Client: The target is Escherichia coli dihydrofolate reductase type A10: MNISLIFANELITRAFGNQGKLPWQFIKEDMQFFQKTTENSVVVMGLNTWRSLPKMKKLGRDFIVISSTITEHEVLNNNIQIFKSFESFLEAFRDTTKPINVIGGVGLLSEAIEHASTVYMSSIHMVKPVHADVYVPVELMNKLYSDFKYPENILWVGDPIDSVYSLSIDKFVRPASLVGVPNDINT

The starting nanobody, numbered sequentially, is: EVQLVESGGGLVQPGGSLTLSCAASGFTISNDLVAWYRQAPGKKRELVAYINPNGGARYMKSVKGRFTISRDNAKNSVYLQMNSLRAEDTAVYYCAASSGYSYDGYWGQGTLVTVSS

This is the structural model for those sequences.
Amino acid sequence: MNISLIFANELITRAFGNQGKLPWQFIKEDMQFFQKTTENSVVVMGLNTWRSLPKMKKLGRDFIVISSTITEHEVLNNNIQIFKSFESFLEAFRDTTKPINVIGGVGLLSEAIEHASTVYMSSIHMVKPVHADVYVPVELMNKLYSDFKYPENILWVGDPIDSVYSLSIDKFVRPASLVGVPNDINT
Amino acid sequence: EVQLVESGGGLVQPGGSLTLSCAASGFTISNDLVAWYRQAPGKKRELVAYINPNGGARYMKSVKGRFTISRDNAKNSVYLQMNSLRAEDTAVYYCAASSGYSYDGYWGQGTLVTVSS
Repeated sequence: MNISLIFANELITRAFGNQGKLPWQFIKEDMQFFQKTTENSVVVMGLNTWRSLPKMKKLGRDFIVISSTITEHEVLNNNIQIFKSFESFLEAFRDTTKPINVIGGVGLLSEAIEHASTVYMSSIHMVKPVHADVYVPVELMNKLYSDFKYPENILWVGDPIDSVYSLSIDKFVRPASLVGVPNDINT
Repeated sequence: EVQLVESGGGLVQPGGSLTLSCAASGFTISNDLVAWYRQAPGKKRELVAYINPNGGARYMKSVKGRFTISRDNAKNSVYLQMNSLRAEDTAVYYCAASSGYSYDGYWGQGTLVTVSS
């Protein structure tokens, strides 16, 4: 299985969510990257992330929700696949050749990073302070920095004179399973 | 007590160079993302550069090619080498760390850089 994480956070605070929404205003370049990267993939998320997700064209996407509490009407009306746990999803999809993208929330990301070969992390700086009630856990960040290679920058956007934000999207790749390879490998 | 302390600011001519230091005490900075910000008079604080724990550095377009951020984990410090300084680089420079246990992050008190003839 080819598992990637895709998520965004505020650069210093690790802000991730606020009252079921993103803590920042719409960021076009991050949404465009998300949409392009998830085409023709299995897109996996928790229930709260599904409910907050903007409508997206199908474009070969298979939407998977990890939830034990979702209603049958919600399942039928949205044409999504439900698994009660990430482990049960992994078992059902063990032979898939499609890319798998786990997009949130923070609990699912924290579980899924153990299985991921790639992480795409957006680091966002907002000129105006953000408010948040959900943060990327430090343990997730520590795991990312310890287990994955020095990131490749995929995108960098922001003009400090006229910009209300800056955005960096970085690709982290888990190194091949070689005993003794240092975690602090640069690009 | 957890502190970040900036140093190395001062008055410099256009085209000159300065090295800013950000020293951490009360915690180990090696696992933290560290960023430099600056605030010019009458302007909002803006991001300048940052460095990931595993060495990845990112720069705002206005400073790329002139500034270099680096990390020395043995000295528990992060540096900003500023070359080819311009009048528009005049600001108070702050370092900030994305700490594991503070959602506000840790911020220094700032060091003033003045670029003037």

Consultant: All structures and binding effects here are computed, with no experimental test behind them.

Client: What does Asp104Leu do? In the binder's CDR3, Asp104 only grazes target Ile12 and Thr13.

Consultant: Predicted affinity is lower. Leucine barely reaches those residues either, so it probably adds a greasy surface without burying it.

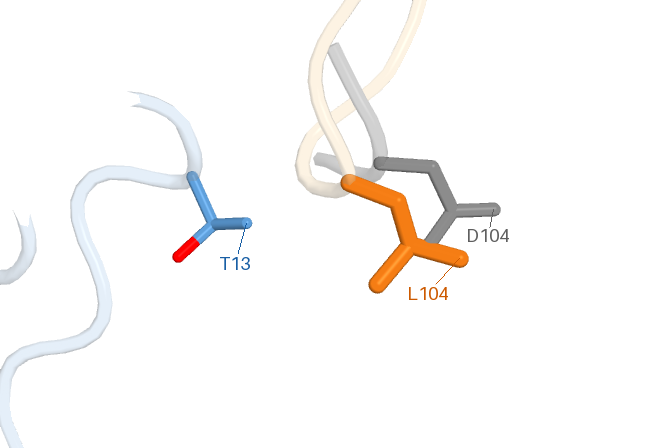
Asp104Leu beside target Thr13, with the old side chain gray, the new one orange and the target blue. These views use one predicted model apiece and draw its polar contacts as dashes; the description keeps to bonds found in a majority of the models.

Client: And Ala57Tyr in CDR2? The alanine's backbone hydrogen-bonds to target Tyr150.

Consultant: It scores below the starting design. Tyrosine finds no lasting contact, and the salt bridge from binder Arg58 to target Asp170 also disappears. The ring may displace this stretch of CDR2.

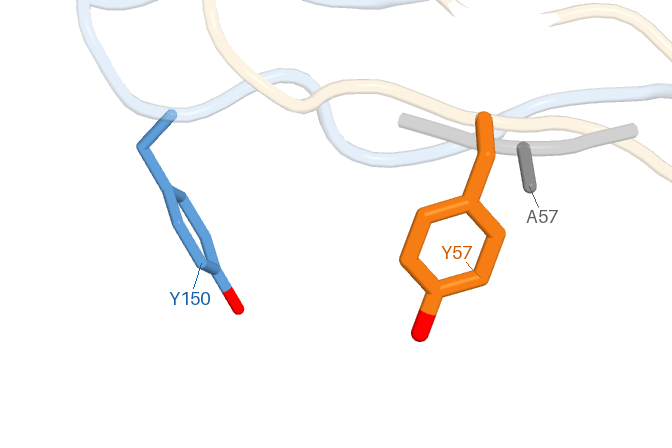
Ala57Tyr with target Tyr150.

Client: What about Gly100Tyr, where CDR3 brushes target Arg14 and Val138?

Consultant: Predicted binding is about the same, so glycine stays. Tyrosine rests against target Val138 and Asn142 and hydrogen-bonds to the latter, but binder Tyr59 loses its backbone bond to target Trp156. Gains and losses may cancel.

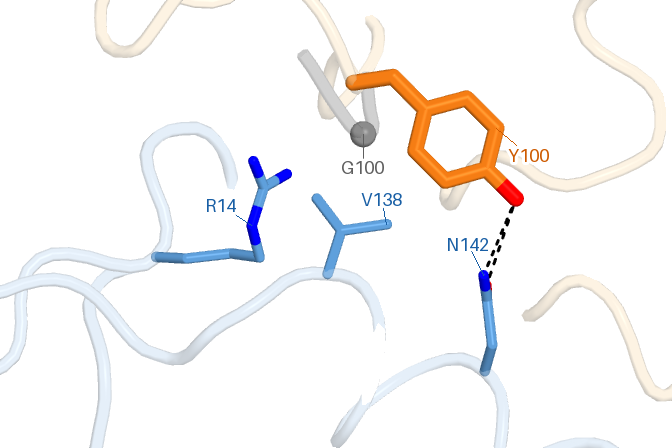
Gly100Tyr with target Arg14, Val138 and Asn142.

Client: In CDR1, Asn31 skims target Asn142 and Tyr145. How does Asn31Leu fare?

Consultant: It scores level with the start and is set aside. Leucine makes no steady contact, which suggests it has little to work with here.

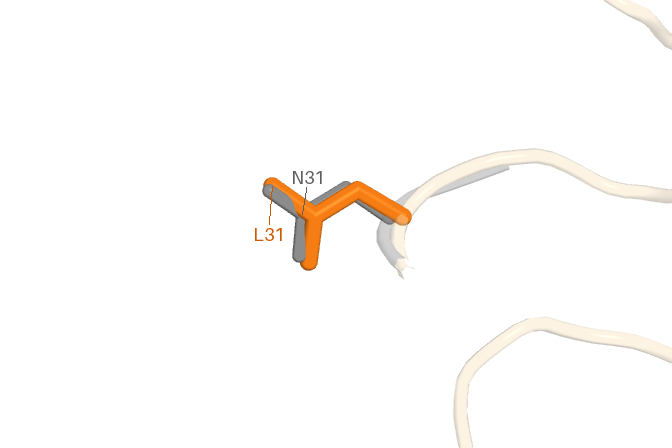
Asn31Leu, with no target residue near enough to draw.

Client: What happens with Asn54Gln? This CDR2 asparagine lies against target Tyr150.

Consultant: It is predicted to bind more tightly and becomes the working design. Glutamine hydrogen-bonds to the backbone of target Tyr145 and Phe148 and leans on Tyr145. Its extra methylene probably brings the amide within reach of those backbone groups.

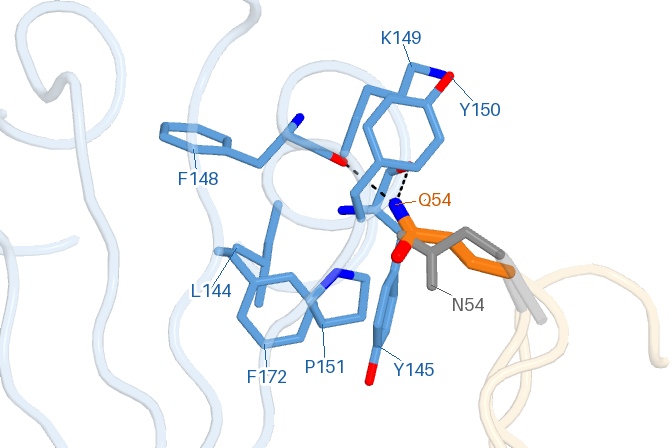
Asn54Gln among target Tyr145, Phe148 and Tyr150.

Client: And Gly56Ala nearby? The glycine has no stable contact with the target.

Consultant: Predicted affinity is higher, so this swap joins Gln54. Alanine nestles against target Tyr150 and Pro151. A methyl group plausibly fills a small gap by those rings, and may also stiffen the loop.

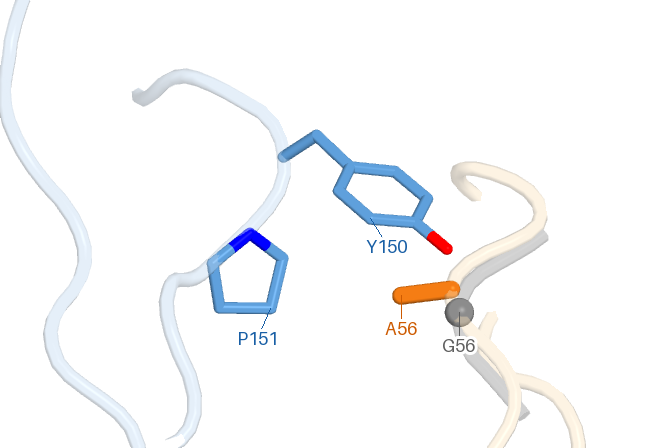
Gly56Ala with target Tyr150 and Pro151.

Client: Binder Asn52, also in CDR2, touches target Tyr145. What does Asn52Thr give?

Consultant: It is expected to be a weaker binder than the working design. Threonine still touches Tyr145, and the contacts do not explain the drop.

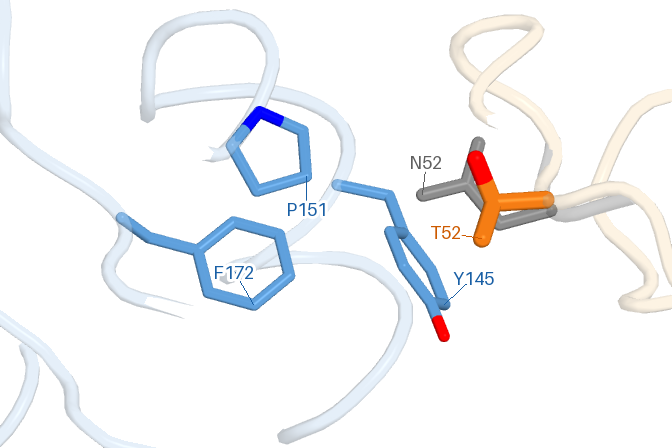
Asn52Thr with target Tyr145, Pro151 and Phe172.

Client: How about Ala96Phe? At the base of CDR3, the alanine sits against target Ile12.

Consultant: Predicted binding is far weaker. Phenylalanine still meets Ile12, but binder Lys44, Leu47 and Arg58 lose their packing against target Val127, Leu11 and Asn153, respectively. Such scattered losses suggest that the ring is too large and shifts the whole nanobody.

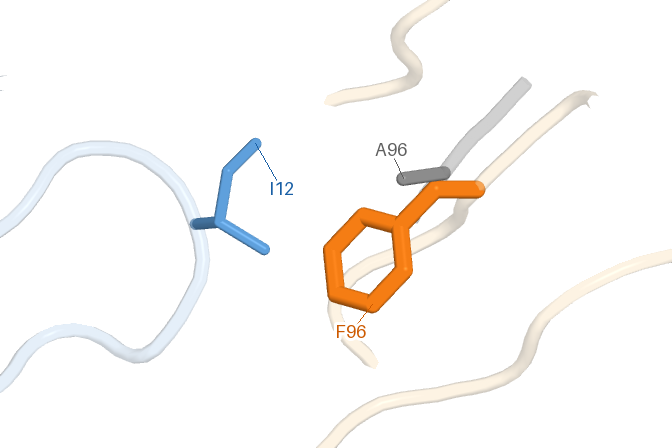
Ala96Phe with target Ile12.

Client: What about Gln54Val? The glutamine now bonds to the target backbone at Tyr145 and Phe148, and lies against Tyr145 and Tyr150.

Consultant: This trial scores below the working design, so Gln54 stays. Valine touches only target Pro151, and its side chain cannot hydrogen-bond. Taken with asparagine, this implies the position needs both length and a polar tip.

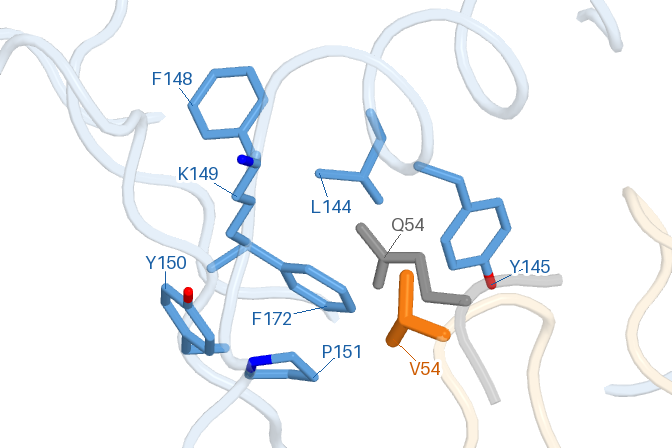
Gln54Val among target Tyr145, Phe148, Tyr150 and Pro151.

Client: In CDR2, Arg58 contacts target Asn153 and forms a salt bridge with Asp170. What does Arg58Lys do?

Consultant: Predicted affinity hardly moves, and arginine is kept. Lysine preserves both interactions and also touches target Trp156, so one long cation apparently substitutes for the other.

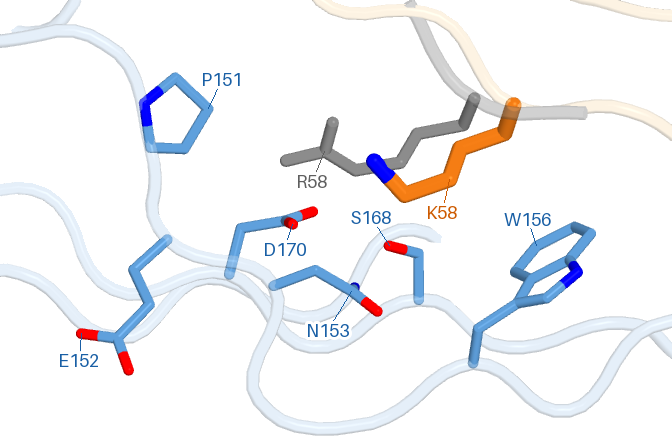
Arg58Lys with target Asn153, Trp156 and Asp170.

Client: And Tyr103Asn in CDR3? The tyrosine leans on target Tyr135.

Consultant: Predicted binding is stronger, and Asn103 enters the working design. It keeps the Tyr135 contact and adds a hydrogen bond to target Arg14. An amide oxygen suits arginine's donor groups, which may help in this version of the binder.

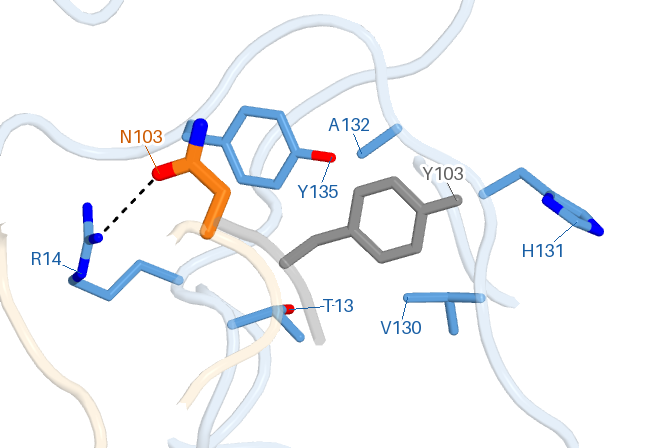
Tyr103Asn with target Thr13, Arg14 and Tyr135.

Client: What comes of Ser30Lys? This CDR1 serine makes no lasting target contact.

Consultant: It scores about even with the working design and is not kept. Lysine finds no partner either, likely because the position lies outside the interface.

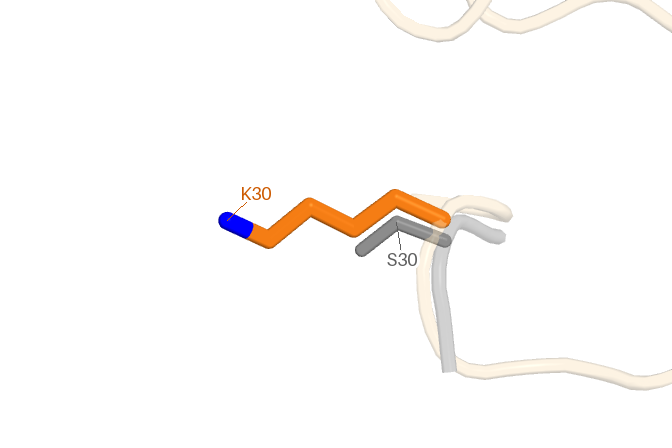
Ser30Lys, with no target residue in drawing range.

Client: How does Arg58Met fare? The arginine now touches target Asn153 and Trp156, hydrogen-bonds to Ser168 and pairs with Asp170.

Consultant: Predicted affinity is slightly higher, and the swap is carried forward. Methionine gives up both polar bonds and lies along target Pro151, Asn153, Trp156 and Asp170. Since arginine, lysine and methionine all serve, a long flexible chain probably matters more than charge.

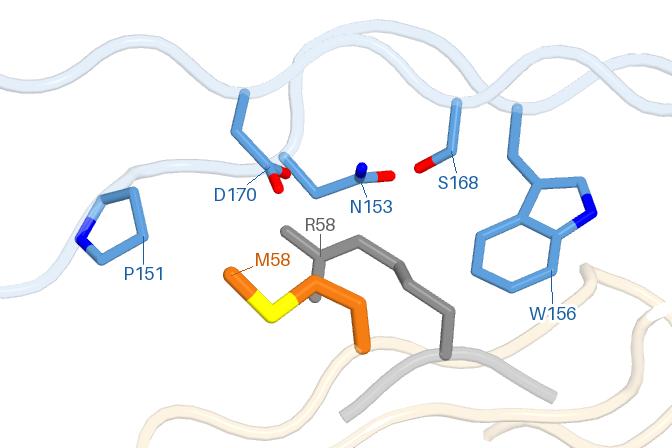
Arg58Met among target Pro151, Asn153, Trp156, Ser168 and Asp170.

Client: What about the reversal Asn103Tyr? The asparagine bonds to target Arg14 and touches Tyr135.

Consultant: Predicted binding is essentially unchanged, so Asn103 stays. Tyrosine keeps the Tyr135 contact without the Arg14 bond, so that bond cannot be a dependable advantage. The earlier gain may depend on the rest of the design, though the contacts do not show how.

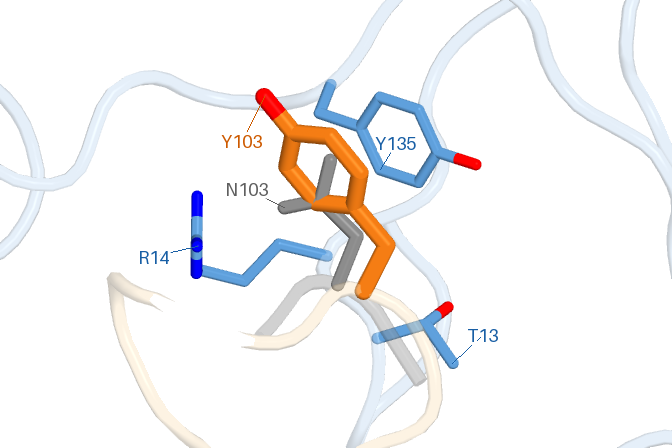
Asn103Tyr with target Thr13, Arg14 and Tyr135.

Client: Which design comes out best overall?

Consultant: Asn54Gln/Gly56Ala/Arg58Met/Tyr103Asn, which is predicted to bind far more tightly than the start, with a confidently modeled interface. Its sequence is: EVQLVESGGGLVQPGGSLTLSCAASGFTISNDLVAWYRQAPGKKRELVAYINPQGAAMYMKSVKGRFTISRDNAKNSVYLQMNSLRAEDTAVYYCAASSGYSNDGYWGQGTLVTVSS

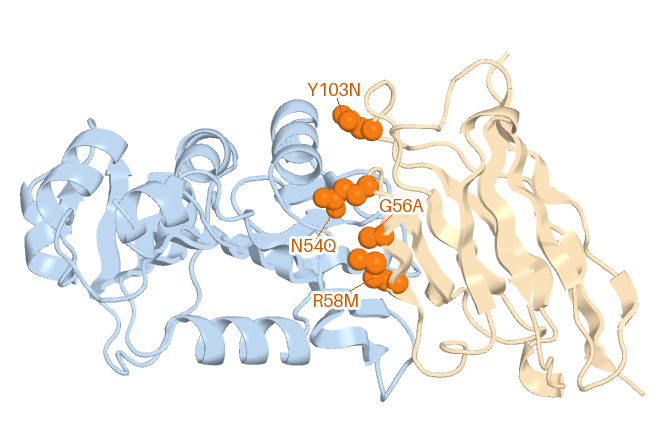
The whole complex, with the target pale blue, the binder pale orange and the side chains of Asn54Gln/Gly56Ala/Arg58Met/Tyr103Asn as orange spheres.

Client: So what does this target want from a binder?

Consultant: The predictions favor a CDR2 fitted closely to the target stretch from Tyr145 to Trp156. That means a long polar side chain at binder position 54 to reach the target backbone, a methyl at 56 against target Tyr150 and Pro151, and a long chain at 58, which need not be charged. Asparagine is preferred to threonine at 52, while its edge over tyrosine at 103 is uncertain.

The modeled interface also rests on binder Leu33, Leu47 and Tyr50 around target Leu11, and binder Tyr37, Ala96 and Ser98 around target Ile12, though of these only position 96 is varied here.

The predictions argue most strongly against a bulky ring at 96, and also against tyrosine at 57, valine at 54 and leucine at 104. The larger side chains tried at 30, 31 and 100 bring no expected gain.